Mutating a nanobody against an IrrE N-terminal-like protein

The target is an IrrE N-terminal-like domain-containing protein from Paenibacillus.

Target sequence: MDDLIGKLTRRFKTNCPFRISEYLNIDVWFCDLGSNTRGLYYRKLRRRYIAIHEGLDEPWQRFVCAHELGHDRLHPGISRFFLDEHSFFTAGKLERQANKFALRLLTSGEYIQQGESVEEFLRRNNIPPELSEFYY

Starting nanobody, numbered sequentially along the chain: QVQLQESGGGLVQPGGSLRLSCAASGFTFKYYRMSWVRQAPGEGREWVSSIYGFSGRTYYADSVKGRFTIARDNVKNTLYLLMDSLKSDDTAVYYCARTGPGREFYSWGQGTQVTVSS

Predicted starting complex, target first:
């Protein structure tokens, strides 16, 4: 996982999931996904897409983009993923891997300072601190 | 409500230059790929150029490569098209468009007329 993230950030000179997705020719778009879905990764007609719920705040939209990019990089054999609101913390293995990918990408090049909690670290990186369990 | 307003068109001689602008409001401009599309009289709409919101990568139709430059200012929410070495074939109404997935165009301005004639 960390080797993959290092290759991405060195190749594209950024950890921004929106910029990385654009460089990889993944269409990122924002729409109303309803009250239960935060994001969607899918393939259609040989193109790759990330849909992000437009009602999320900016830190969540950024995290959702990184999460769905994780599916593109880690799970290439699966053509569709939904990030659901109600099952977020009980997600299966593939969703936990995408959460970890997202956190490691978004904190790439940053390190926890002495005396800093994971929640504080995530917050200063503009990441929702409730995601701290996926940092380890 | 999405609003796109083009400006900067006009009459120009062959070989001349124009700079088109498109003011955008009612949506988060930096999130969206933006395009210029043109329509000559009696013809269908022709894609001219696109620019991504975050990376700034640009794409051009073969007919305009090397002559046209697309740009955006995400602070001013403005899309630009710098047109150089204009030809009579470039005569058209130029539209600013918000580009959706699969190269669908979801919103359009009212257009600005560009006329290249002696």
């Amino acid at each position: 996982m960390d080797d993959l993230i290092g290759k991405l950030t060195r190749r594209f000179k950024t950890n921004c999931p929106f910029r990385i997705s654009e460089y990889l020719n993944i269409d990122v778009w924002f729409c109303d996904l309803g009250s239960n879905t935060r994001g969607l990764y899918y393939r259609k007609l040989r193109r790759r897409y990330i849909a992000i719920h437009e009602g999320l705040d900016e830190p969540w939209q950024r995290f959702v983009c990184a999460h769905e990019l994780g599916h593109d990089r880690l799970h290439p054999g699966i053509s569709r993923f939904f990030l659901d609101e109600h099952s977020f913390f009980t997600a299966g293995k593939l969703e936990r891997q995408a959460n970890k990918f997202a956190l490691r990408l978004l904190t790439s090049g940053e390190y926890i300072q002495q005396g800093e909690s994971v929640e504080e670290f995530l917050r200063r990186n503009n990441i929702p601190p409730e995601l701290s369990e996926f940092y380890y | 409500q999405v609003q796109l307003q083009e400006s900067g068109g006009g009459l120009v001689q062959p070989g001349g230059s124009l700079r088109l602008s498109c003011a955008a409001s009612g949506f988060t401009f930096k999130y969206y790929r933006m395009s210029w599309v043109r329509q000559a009289p009696g013809e269908g709409r022709e894609w001219v150029s696109s620019i991504y919101g975050f990376s700034g990568r640009t794409y051009y139709a073969d007919s305009v490569k090397g002559r046209f430059t697309i740009a955006r200012d995400n602070v001013k929410n403005t899309l630009y098209l710098l047109m150089d070495s204009l030809k009579s074939d470039d005569t058209a109404v130029y539209y600013c468009a918000r580009t959706g997935p699969g190269r669908e165009f979801y919103s359009w301005g009212q257009g600005t007329q560009v006329t290249v004639s002696s």

All structures and binding changes described here are computed predictions, not experimental observations.

Q: In the nanobody, Arg33 of CDR1 forms a salt bridge with the target's Asp27, and Pro101 of CDR3 rests against the target's Trp29 and Tyr49. What does R33Y/P101Y do?

A: Predicted affinity is far lower, so the start remains the working design. No reliable binding arrangement emerges. Losing the salt bridge or crowding the proline's site could each be responsible.

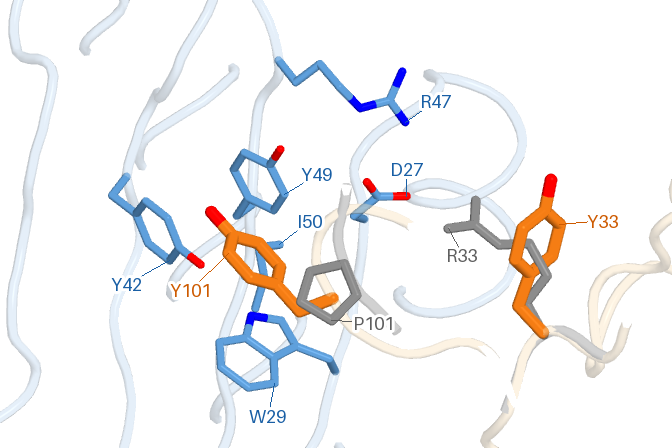
R33Y/P101Y overlaid on the earlier pose near target Asp27, Trp29 and Tyr49, with old side chains gray, new ones orange and target residues blue. Dashes in these pictures mark polar contacts in a single prediction; the text counts only contacts that most of the models share.

Q: The binder's Tyr31 touches target Phe30 and Gln61, hydrogen-bonding to the latter. Its Ser55, in CDR2, touches target Glu22 and Tyr23 and hydrogen-bonds to Glu22. How does Y31N/S55T fare?

A: The pair is expected to help, and this becomes the working design. Asn31 keeps only the Phe30 contact, while Thr55 retains serine's interactions and also reaches target Arg19. Binder Phe54 now meets target Phe30, and binder Arg33 is no longer close to the like-charged target Arg47. Threonine's extra methyl may improve packing on the helix, though neither mutation is tested alone.

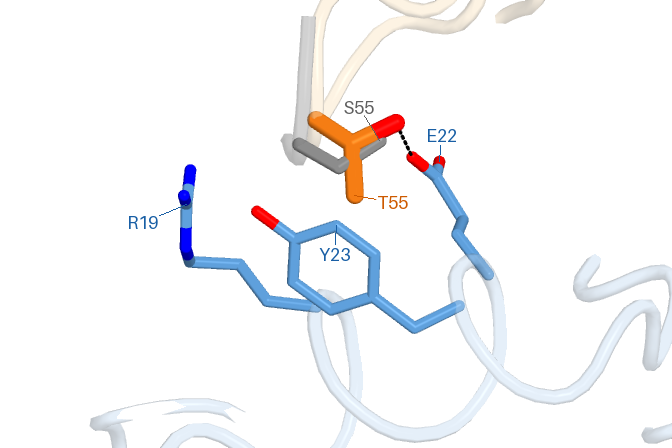
S55T beside target Arg19, Glu22 and Tyr23.

Q: Arg57 in CDR2 only grazes target Glu22, Tyr23 and Asn25. What follows from R57Y?

A: It is expected to hurt badly, and the nanobody cannot be placed with confidence. Such light contacts do not explain so large an effect.

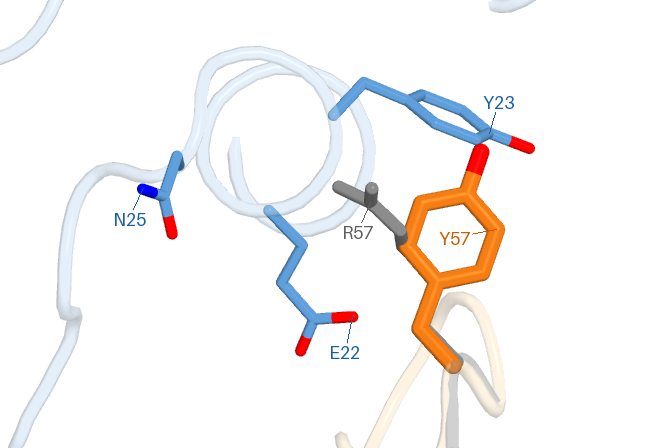
R57Y near target Glu22, Tyr23 and Asn25.

Q: The binder's Thr55 lies against target Arg19, Glu22 and Tyr23, hydrogen-bonding to Glu22. What about T55D?

A: Predicted affinity is much lower, with no dependable model of the complex. Aspartate probably repels Glu22, and it lacks threonine's hydroxyl to donate a hydrogen bond.

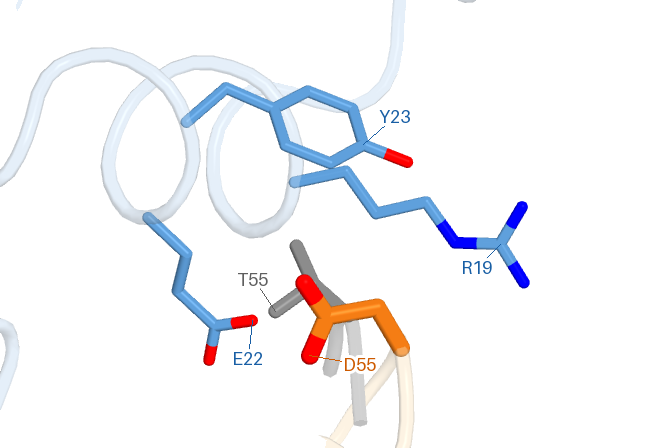
T55D with target Arg19, Glu22 and Tyr23.

Q: In CDR2, Tyr52, Phe54 and Thr55 all contact target Glu22, and Phe54 also meets target Phe18, Arg19 and Phe30. How does Y52F/F54Y/T55E compare?

A: The combination is expected to hurt greatly and leaves the binding arrangement uncertain. Another acid at position 55 suggests the same repulsion, but the two aromatic swaps may contribute.

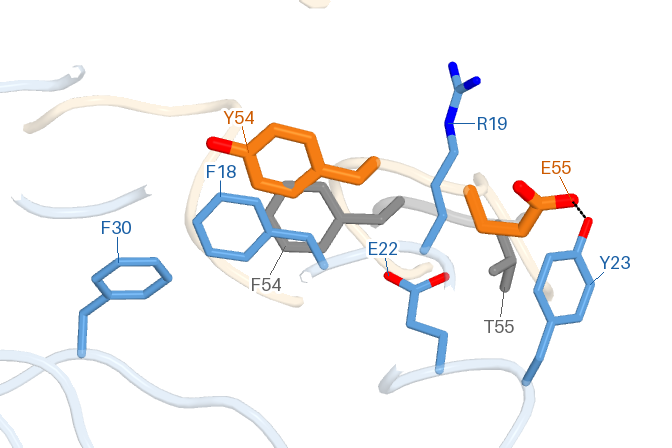
F54Y and T55E among target Phe18, Arg19, Glu22, Tyr23 and Phe30.

Q: The binder's Tyr52 leans on target Glu22, and its Pro101 on target Trp29 and Tyr49. What does Y52N/P101W do?

A: Predicted affinity is far lower, and no trustworthy complex results. Asparagine may give up useful packing, or tryptophan may be too bulky for the proline's place.

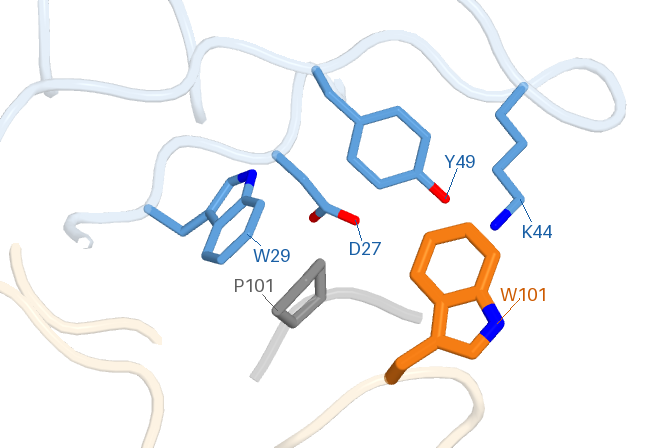
P101W overlaid on the earlier pose near target Asp27, Trp29, Lys44 and Tyr49.

Q: Next to Pro101 and its aromatic partners, the binder's Gly102 brushes target Asp27, Arg47 and Tyr49. What happens with P101M/G102W?

A: This pair is expected to hurt. Met101 keeps target Trp29 but loses Tyr49, Trp102 reaches target Tyr42, and binder Arg57 gains a hydrogen bond to the backbone of target Glu22. These gains may not repay the loss of a loop shape set by proline and glycine.

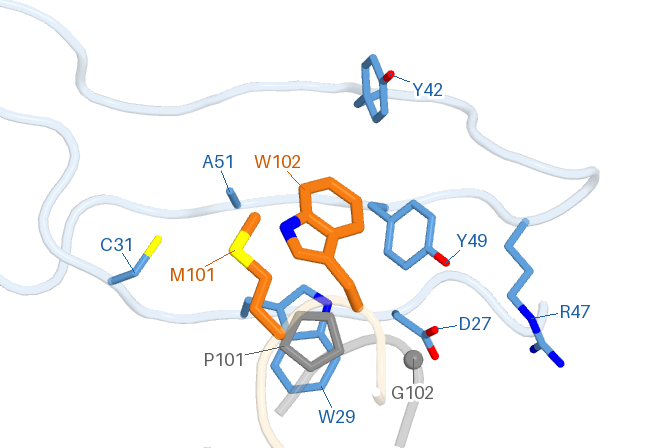
P101M/G102W with target Asp27, Trp29, Tyr42, Arg47 and Tyr49.

Q: The binder's Gly53 lightly touches target Glu22, while its Phe54 sits among target Phe18, Arg19, Glu22 and Phe30. How does G53K/F54M fare?

A: Predicted affinity is much lower, without a reliable placement. Lysine may not fit so near the helix, and methionine may pack less well than a flat ring. The trial cannot separate these effects.

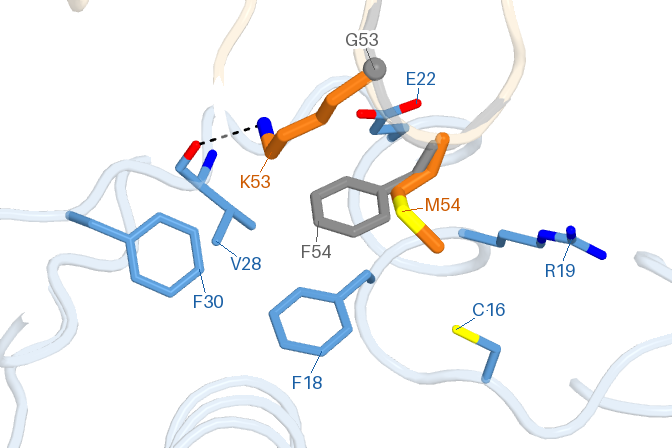
G53K/F54M near target Phe18, Arg19, Glu22 and Phe30.

Q: The binder's Arg57 still skims target Glu22, Tyr23 and Asn25. What does R57T change?

A: It is expected to hurt. Thr57 makes no lasting target contact, and binder Phe54 loses its packing against target Arg19. Since tyrosine also fares poorly, arginine may supply a useful positive charge near Glu22 or support the shape of CDR2.

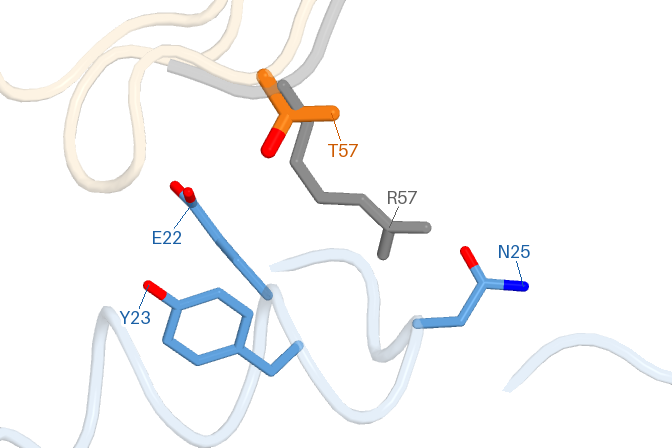
R57T beside target Glu22, Tyr23 and Asn25.

Q: Asn31 in CDR1 rests on target Phe30. What about N31I?

A: Predicted affinity is lower. Ile31 touches both Phe18 and Phe30 of the target, but binder Phe54 loses its Phe30 contact and its backbone hydrogen bond with target Arg19. A greasier residue here, like the original tyrosine, may compete with Phe54 for space.

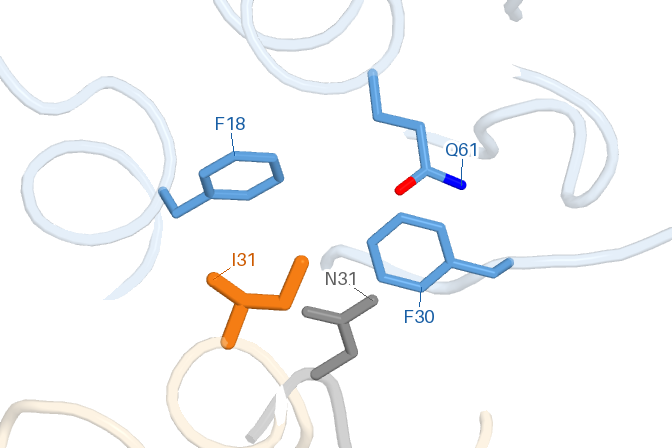
N31I with target Phe18, Phe30 and Gln61.

Q: The binder's Arg33 pairs with target Asp27. What does R33Y do alone?

A: It is expected to hurt severely, and no convincing complex is modelled. Neutral tyrosine cannot replace the salt bridge, which is probably an important anchor.

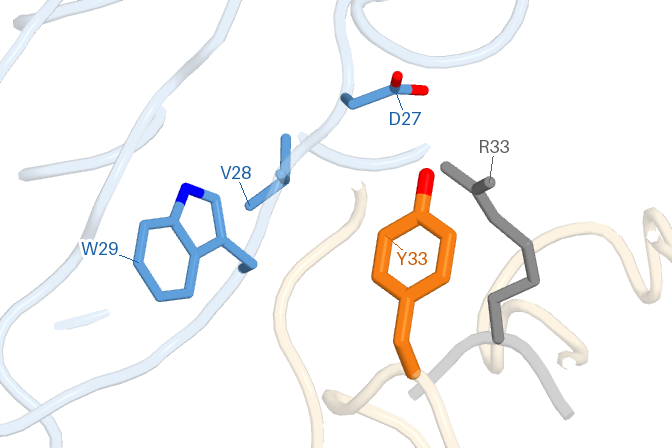
R33Y near target Asp27, Val28 and Trp29.

Q: Gly53 in CDR2 makes only glancing contact with target Glu22. How does G53A compare?

A: Predicted affinity is higher, and G53A joins the working design. Ala53 forms a backbone hydrogen bond with Glu22, and binder Phe54 reaches target Val28. Alanine probably steadies the loop without the bulk of the lysine tried earlier.

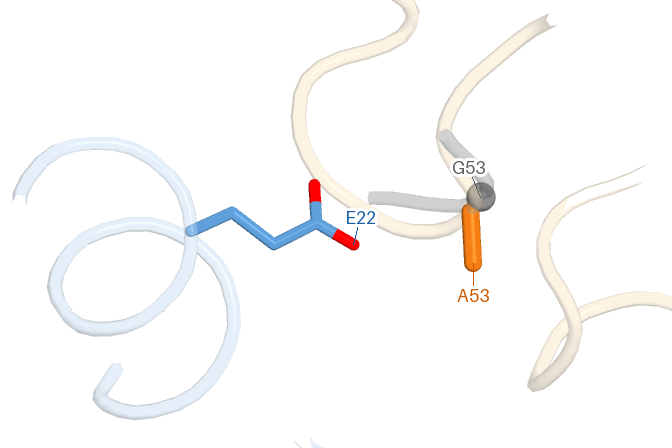
G53A beside target Glu22.

Q: The binder's Phe54 now contacts target Phe18, Arg19, Glu22, Val28 and Phe30. What follows from F54H?

A: The mutation is expected to hurt. His54 adds a hydrogen bond to Glu22 but loses Val28 and Phe30, and binder Ala53 loses its backbone bond. This largely nonpolar patch seems to suit phenylalanine better than a smaller, polar ring.

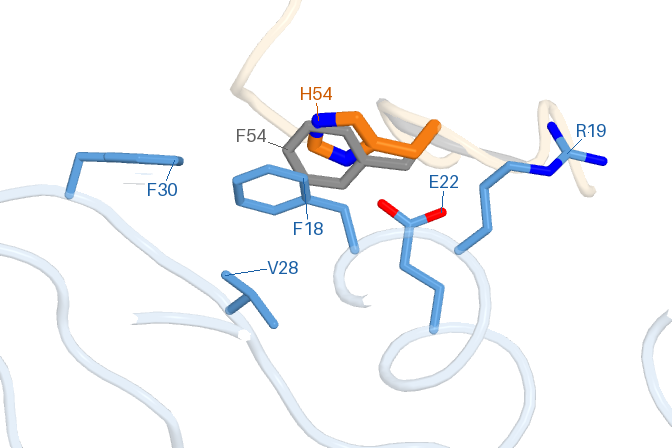
F54H among target Phe18, Arg19, Glu22, Val28 and Phe30.

Q: The binder's Lys30 forms a salt bridge with target Glu58, its Tyr32 hydrogen-bonds to the backbone of target Phe30, and its Tyr106 in CDR3 hardly reaches target Trp29. What does K30G/Y32F/Y106W do?

A: Together they are expected to help, and all three enter the working design. Trp106 settles against Trp29, although the salt bridge and hydrogen bond disappear and binder Phe54 leaves target Val28. The larger ring may outweigh those losses, but no trial isolates its contribution.

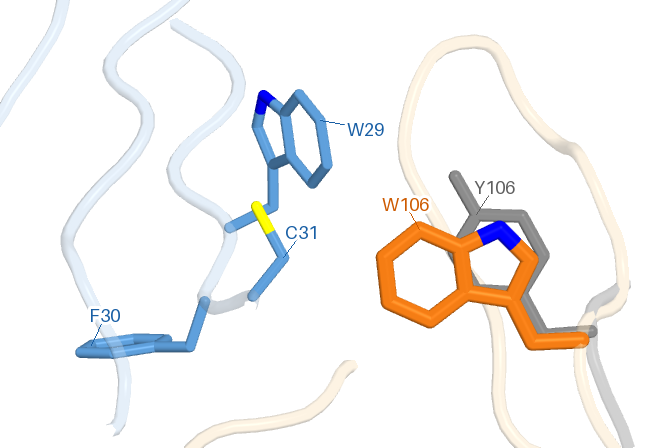
Y106W with target Trp29, Phe30 and Cys31.

Q: The binder's Pro101 still lies against target Trp29 and Tyr49. What about P101A?

A: Predicted affinity is far lower, with no secure placement, so the working design stays. Every variant with a larger residue here also fares poorly, suggesting that proline's compact, rigid ring supplies both fit and loop shape.

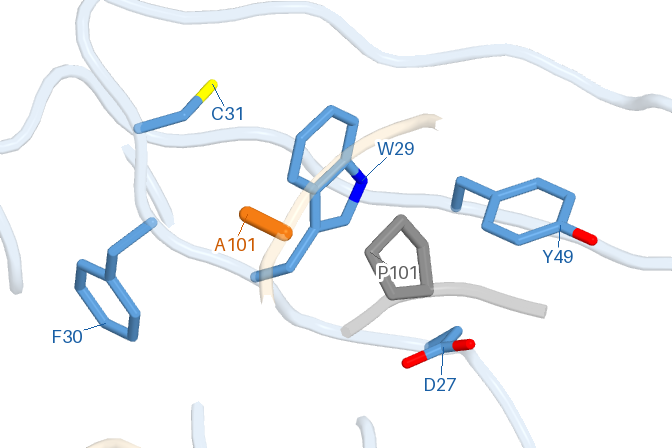
P101A overlaid on the earlier pose near target Asp27, Trp29 and Tyr49.

The best design overall carries K30G/Y31N/Y32F/G53A/S55T/Y106W. Its interface is modelled with confidence, and its predicted affinity is far higher than the start's.

Final sequence: QVQLQESGGGLVQPGGSLRLSCAASGFTFGNFRMSWVRQAPGEGREWVSSIYAFTGRTYYADSVKGRFTIARDNVKNTLYLLMDSLKSDDTAVYYCARTGPGREFWSWGQGTQVTVSS

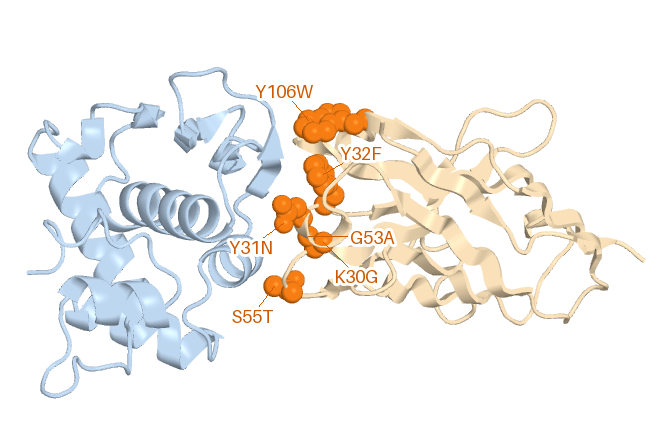
The final complex, with the target pale blue, the binder pale orange and side chains that differ from the start as orange spheres.

Against the target helix bearing Phe18, Arg19, Glu22 and Tyr23, the predictions favor a closely fitted CDR2: small Ala53, aromatic and nonpolar Phe54, and a neutral hydrogen-bond donor such as Thr55. Tyr52 packs alongside them, and Arg57 matters despite its light contact. Against the target's strands, they favor binder Arg33 for target Asp27 and binder Pro101 for target Trp29 and Tyr49. The binder's Asn31 and Trp106, resting on target Phe30 and Trp29 respectively, are supported only as parts of combinations.

The predictions disfavor an acid at binder position 55, isoleucine at 31, and the replacements tried for Arg33, Phe54, Arg57 and Pro101. An added contact is not enough to raise predicted affinity here if it disturbs the packing and backbone hydrogen bonds around Phe54.